# An antibody Fv against an Arf-GAP domain

This site posed a problem of mixed chemistry. Long, charged side chains projected from its helices beside small serines and glycines, with a tyrosine and a methionine nearby. A binder had to cover that uneven surface without burying charges or polar groups unpartnered. The target was an Arf-GAP domain-containing protein from Bilateria, possibly just one domain of it.

Target sequence: MAASAKRKQEEKHLKLLREMSSLPPNRKCFDCDQRGPTYTDMTVGSFVCTSCSGILRGLNPPHRVKSISMTTFTQQEIEFLQKHGNEVSINYRIPSDKHF

Starting Fv: VH: EVKLHQSGAELVNPGASVKISCKAPGYSFSLYKMEWVKQRPGHGLEWIGEIDPWDGLINYNEKFKDKATFTADTSSNTAYMQLSSLTSDDSAVYYCAKQDFGYWGQGTTVTVSS VL: DIELTQSPSSMYASLGERVTITCKASQDVGFLFNWFQQKPGKSPKTLIYHTDNLMDGVPSRFSGSGSGQDYSLIISSLEFEDMGIYYCLQFFRSPPTFGGGTKLELK

A model of the two together, with the target as the first chain:
Amino acid sequence: MAASAKRKQEEKHLKLLREMSSLPPNRKCFDCDQRGPTYTDMTVGSFVCTSCSGILRGLNPPHRVKSISMTTFTQQEIEFLQKHGNEVSINYRIPSDKHF
Amino acid sequence: EVKLHQSGAELVNPGASVKISCKAPGYSFSLYKMEWVKQRPGHGLEWIGEIDPWDGLINYNEKFKDKATFTADTSSNTAYMQLSSLTSDDSAVYYCAKQDFGYWGQGTTVTVSS
Amino acid sequence: DIELTQSPSSMYASLGERVTITCKASQDVGFLFNWFQQKPGKSPKTLIYHTDNLMDGVPSRFSGSGSGQDYSLIISSLEFEDMGIYYCLQFFRSPPTFGGGTKLELK
């Protein structure tokens, strides 16, 4: 893929991520309910805040987390998030006492 | 290329206000939070707060909630920080930074006359 | 607020030397930890994000490591252009906080 086309695809994916994170089930952090999540938990397909992403990555076994702003997403990862989101992922929610 | 261009240096009187701009061409401005940071000798760097231009959500450091006001103009790709009721303690270099602190503006020096 | 203590506060090093700068947090800060360089009169330049990821355009002689409360920035072979002040930053807990800086000077 040419460099210009790759950048346009990455911007398209980022816009989709921000659109998904703004949907009602996703606009609050899955694990602590803080508004405006900009990280993803790729283990369960949820949208989380910066602080909860740090907690999730520290679990045993760790969750795979990605920053919407600092990483690129594959088409498969975008489709995974589209099929899940915070509403579908409810069974993997971290207990609130882990949010310190 | 990500570049954050801040407005120029300000020399202001005590009690006045100043508005610093941070123009962010070269990336999709509305898709990322903007961070604001104060740097002063003897006090190091301090986070002032952030604004998300996507939905207008703002988080202030409690220390600065009565000092700083953030706005964003997505049509001009520009974030703004207004500092009010200026005192000598507000004399510093102020930076904008892209979400997660990967890219920084060049800084805006504010000098409050004594 | 989480306090970050950098060591050393200043140092002299020779060209080609391996340089290690450390940052200790007052509590666990996970992976949400960056390193940036600031030269006199210049903008900050982030070198390492998320503990150990190199920013684009940053030379491979820079690396980061750490977990929990203990983090390091390593310059494997010092070059003249590496002189300046290095800062650590955590943004795991609000408010984000910064180390006091490490001034790196040529011997």

All structures and binding outcomes here were computed, and none was measured. H: and L: mark the binder's heavy and light chains, numbered sequentially rather than by an antibody scheme; residues without a prefix belong to the target. Each variant was compared with the parent, meaning the best design up to that point.

## The edges of the site

Between the starting design and the H:D55W variant, the better predicted binder was the variant, which became the parent. The aspartate in CDR-H2 had made no steady contact, whereas tryptophan packed against S21, S22, R27 and G36. Its broad ring likely covered unused surface, although hydrogen bonds elsewhere also rearranged.

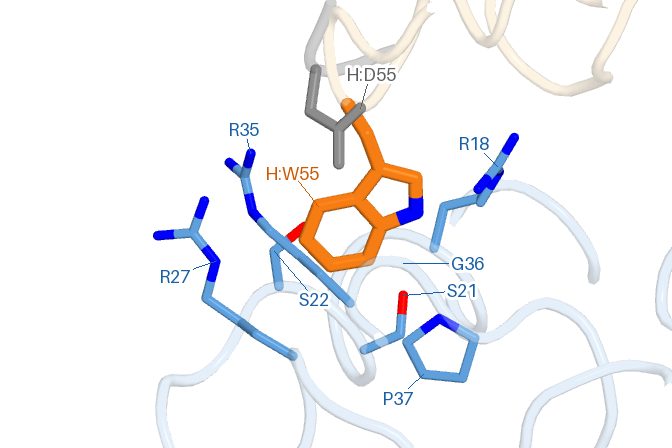
H:D55W near S21, S22, R27 and G36, with the old side chain in gray, the new one in orange and target residues in blue. Throughout, dashed lines are the polar contacts of just the one model drawn; some don't hold up in repeat predictions, and the text doesn't count them.

My read on L:T51I was a probable loss of predicted affinity. The CDR-L2 threonine had only grazed R57, and isoleucine made no lasting contact. R57 also lost its salt bridge with L:D52 and its hydrogen bond to the L:H50 backbone, suggesting that the larger, nonpolar residue disturbed its neighbors.

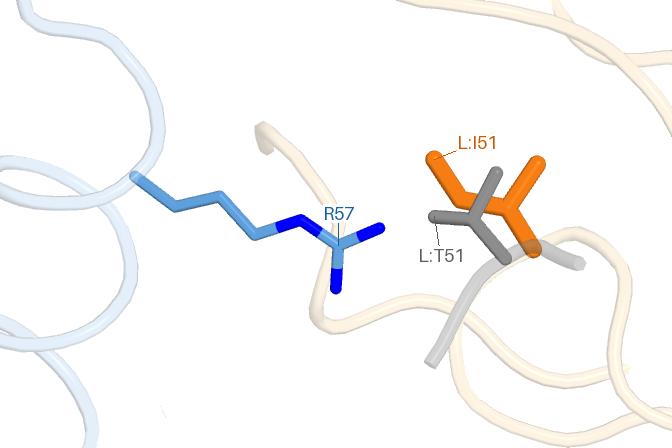
L:T51I beside R57.

There was reason to expect that H:S28D made binding weaker. Both serine and aspartate in this CDR-H1 position barely reached E11. Repulsion between carboxylates was a plausible cause, though the contacts did not establish it.

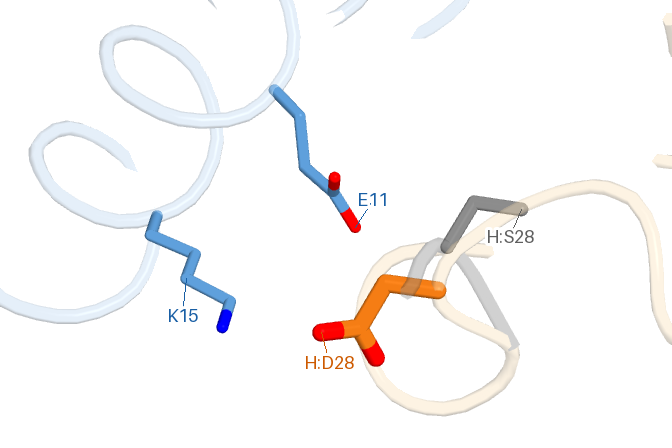
H:S28D with E11 and K15.

L:G30S made predicted binding stronger and was carried forward. Glycine in CDR-L1 had only brushed G54, while serine packed against it. A target glycine leaves its backbone exposed, and a small side chain may have been enough to close the gap.

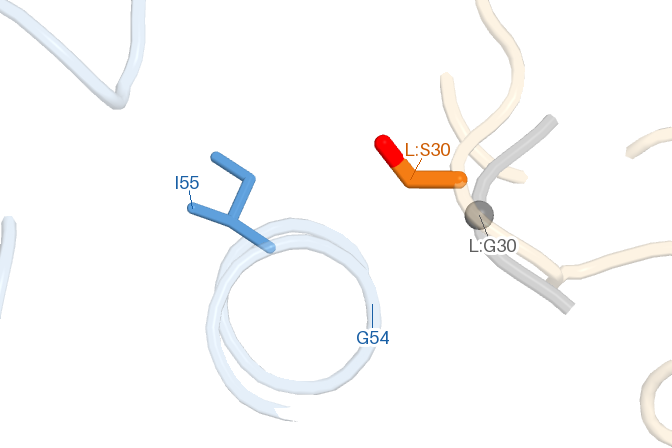
L:G30S with G54 and I55.

H:K33N probably impaired binding, as modelled. The CDR-H1 lysine had lightly touched R18 and T38, and the shorter asparagine held on to neither. So small a difference in contacts left the loss largely unexplained.

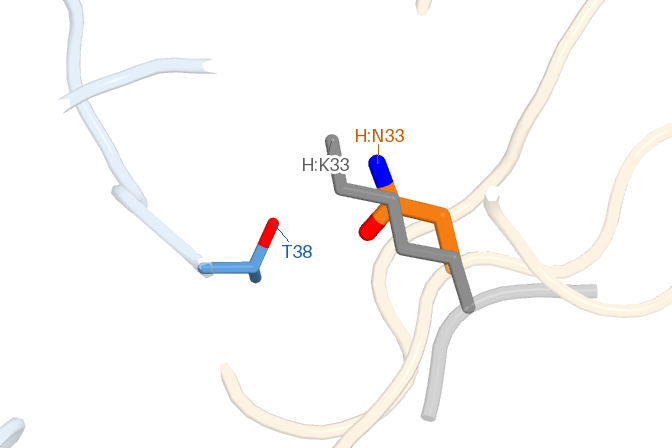
H:K33N near T38.

## CDR-L3 and the helix bearing E11 and R18

Of the parent and the L:F92I variant, the parent was by far the better predicted binder. Isoleucine kept the backbone hydrogen bond and packing with S51, but touched G54 in place of I55. The bonds from L:H50 and L:D52 to R57 also disappeared. The aromatic ring's reach to I55 may have helped seat the light chain.

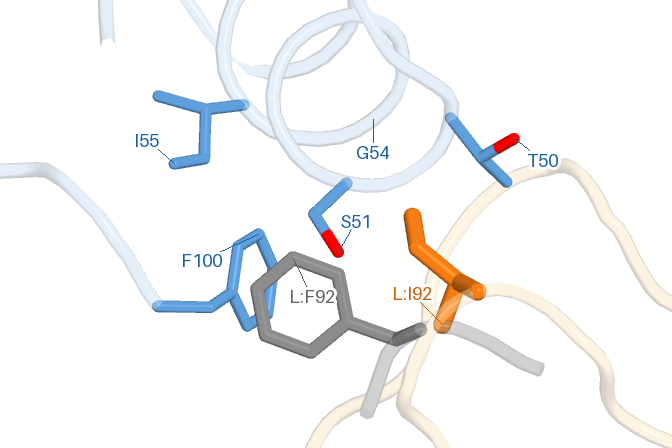
L:F92I among T50, S51, G54, I55 and F100.

I read H:Y27E as a probable gain in computed affinity, and it joined the parent. The CDR-H1 tyrosine had packed on E11, whereas glutamate only skirted R7 and E11. Elsewhere, H:W54 gained a hydrogen bond to the R18 backbone, and H:Q99 left T38 and bonded to the S69 backbone. Nearby basic residues may have suited an acid, but no salt bridge appeared at this position to confirm that.

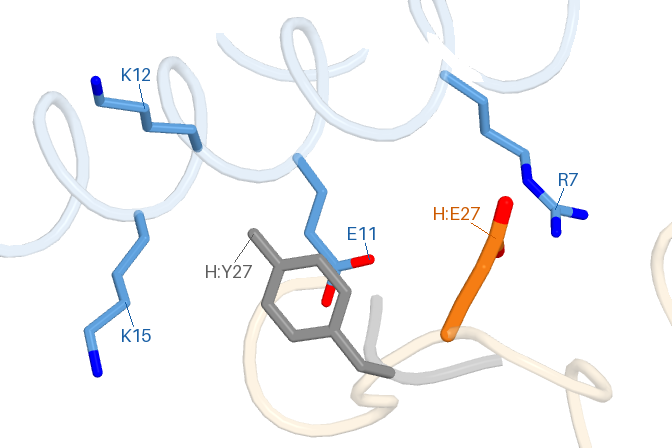
H:Y27E with R7, E11, K12 and K15.

H:D52W was expected to make binding much weaker. The CDR-H2 aspartate had formed a salt bridge with R18, and tryptophan instead packed on G36, P37 and T38. H:L31 lost its hold on K15 and its backbone bond to R18, and H:Y32 left L14. The new packing apparently could not replace the charge pair and these helix contacts.

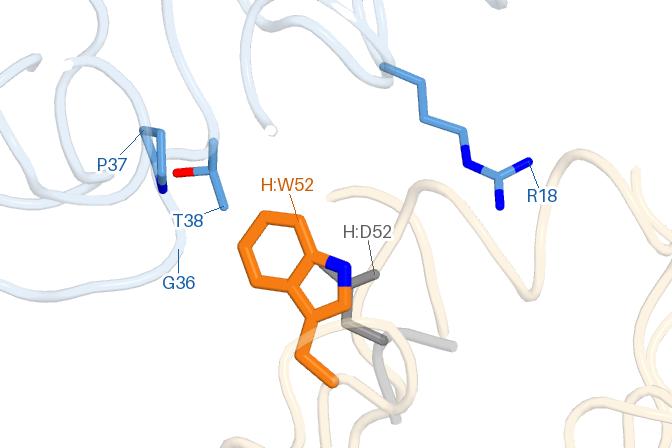
H:D52W with R18, G36, P37 and T38.

## The T50 patch, the S69 loop and CDR-H2

L:L32I left predicted binding about the same, so leucine stayed. Both residues packed on T50 and G54 from CDR-L1, suggesting that this spot tolerated either branching pattern at the same size.

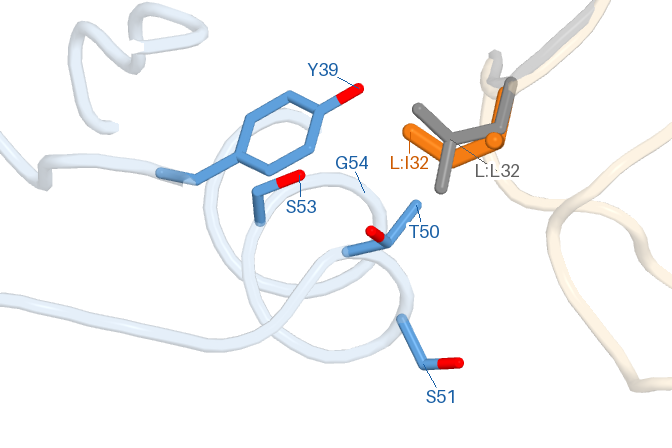
L:L32I with Y39, T50, S51, S53 and G54.

H:Q99R probably impaired binding severely, according to the prediction. Like glutamine, arginine in this CDR-H3 position packed on S69 and bonded to its backbone. H:E27 now lay close to the like-charged E11, and the arginine had no acidic partner on the target. Either could have been costly, but the retained contacts did not explain so large a loss.

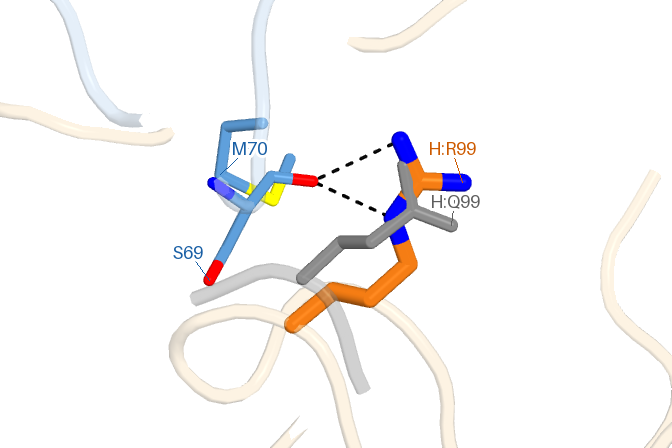
H:Q99R beside S69 and M70.

Set against the H:W54D variant, the parent was the far better predicted binder. The CDR-H2 tryptophan had packed on R18 and E19 and hydrogen-bonded to S22 and the R18 backbone. Aspartate formed a salt bridge with R35 instead, the pose shifted, and H:L31 lost contacts with L14, K15 and R18. The ring seemed to anchor the heavy chain in a way the new charge pair could not.

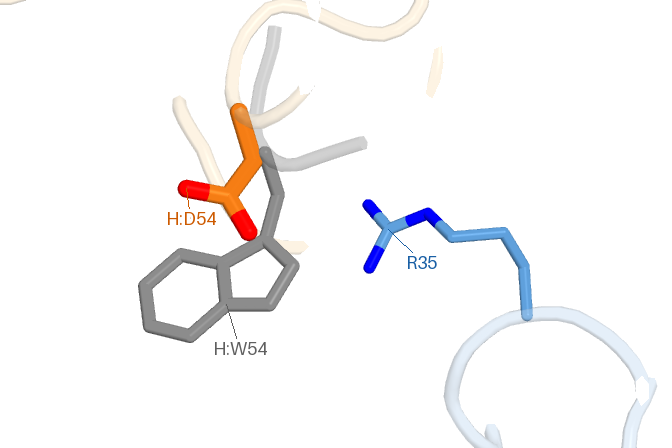
H:W54D near R35, with the old binder laid onto the new pose.

My read on H:D52P was a large loss of predicted affinity. Proline gave up the R18 salt bridge and made no steady contact, while H:L31 lost its packing on L14 and K15 and its bond to R18. Proline may also have strained the loop, but the similar result with tryptophan pointed to the missing carboxylate as the shared cause.

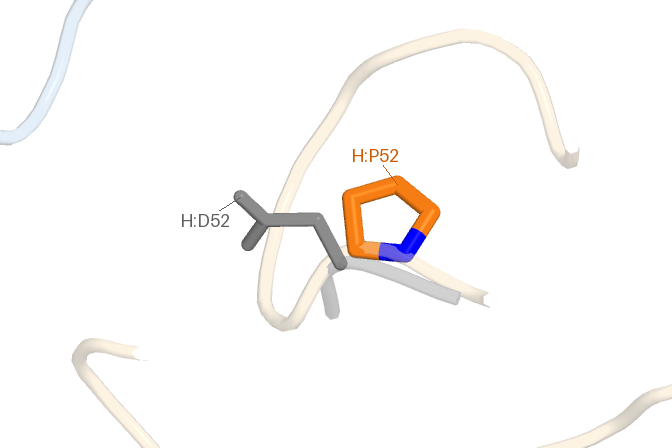
H:D52P, with the old binder laid onto the new pose and no target residue close enough to draw.

## Around E11, S21, M70 and T50

There was reason to expect that H:S28K made binding neither stronger nor weaker, and serine was retained. Both residues bonded to E11 through their backbone, and lysine added no salt bridge. Together with the aspartate result, this suggested that a negative charge here cost something while a positive one earned nothing.

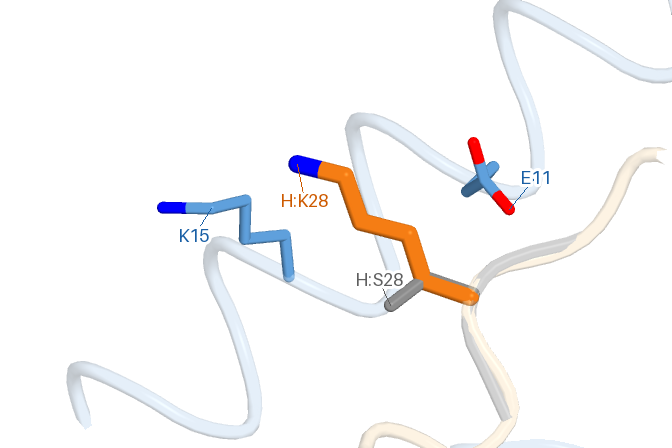
H:S28K with E11 and K15.

H:W55Y made modelled binding weaker. Tyrosine hydrogen-bonded to S21 and the P37 backbone and packed on S21, G36 and P37, but lost tryptophan's contact with R27. Since tryptophan had also surpassed aspartate, broad ring contact reaching R27 seemed to matter more here than polar bonds.

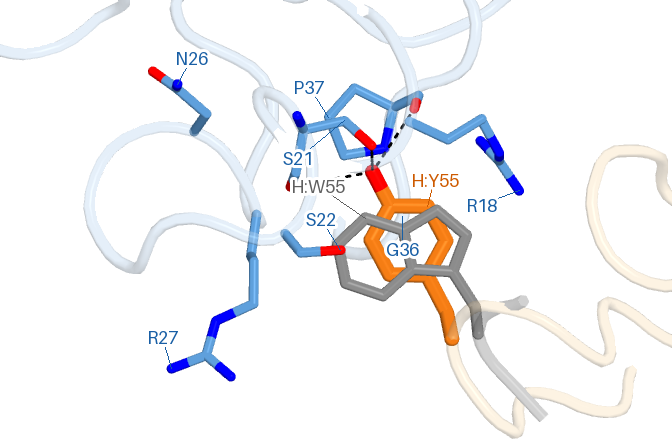
H:W55Y with S21, S22, R27, G36 and P37.

H:Y103H probably made no difference to predicted binding and was not adopted. The CDR-H3 tyrosine had packed on M70, and histidine made no steady contact. That packing appeared dispensable, perhaps because the light chain also covered M70.

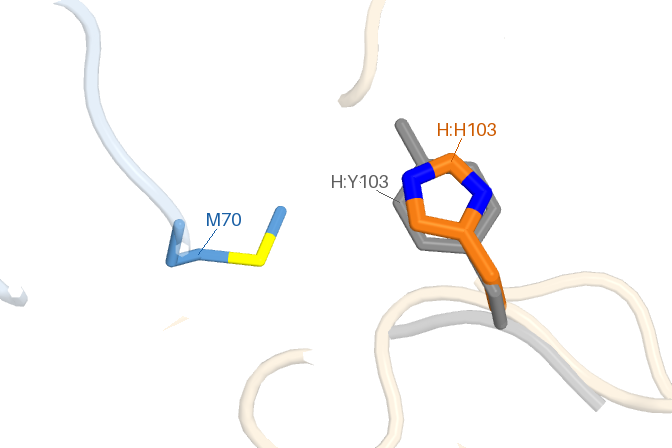
H:Y103H beside M70.

Between the parent and the L:L32A variant, the better predicted binder was the parent. Leucine had packed on T50 and G54, while alanine scarcely reached T50. Given that isoleucine was tolerated, the position seemed to need nonpolar bulk more than one exact shape.

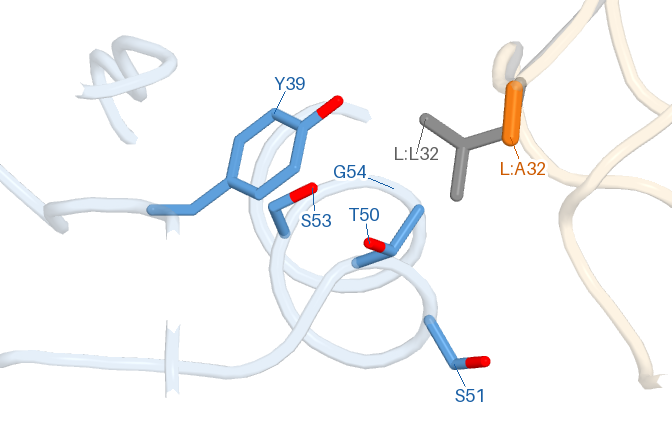
L:L32A with Y39, T50, S51, S53 and G54.

## The resulting Fv

The best design overall combined H:D55W/L:G30S/H:Y27E. It was predicted to bind far better than the starting Fv, with a confidently modelled interface.

Final Fv: VH: EVKLHQSGAELVNPGASVKISCKAPGESFSLYKMEWVKQRPGHGLEWIGEIDPWWGLINYNEKFKDKATFTADTSSNTAYMQLSSLTSDDSAVYYCAKQDFGYWGQGTTVTVSS VL: DIELTQSPSSMYASLGERVTITCKASQDVSFLFNWFQQKPGKSPKTLIYHTDNLMDGVPSRFSGSGSGQDYSLIISSLEFEDMGIYYCLQFFRSPPTFGGGTKLELK

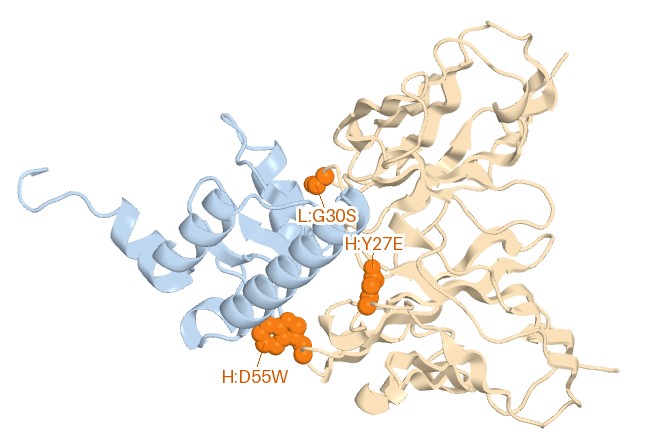
The whole final complex, with the target in pale blue, the binder in pale orange and side chains that differ from the start as orange spheres.

## What the target asks of a binder

The predictions favored a firm CDR-H2 grip around R18: aspartate at H:52 for the salt bridge, tryptophan at H:54 over R18 and E19, and tryptophan at H:55 spanning S21, R27 and G36. On the light chain, they favored phenylalanine at L:92 against S51 and I55, leucine or isoleucine at L:32 over T50 and G54, and serine at L:30 against G54. Glutamate at H:27, lysine at H:33 and glutamine at H:99 were preferred for less certain reasons.

H:L31 along the R18 helix, H:D100 at Y39 and S67, and L:H50 and L:D52 at R57 also carried the modelled interface, though they were never varied. The predictions argued against an acid at H:28, arginine at H:99, isoleucine at L:51 and shrinking L:32 to alanine. They especially disfavored giving up the R18 salt bridge or the rings at H:54 and L:92, even where the replacement found new contacts.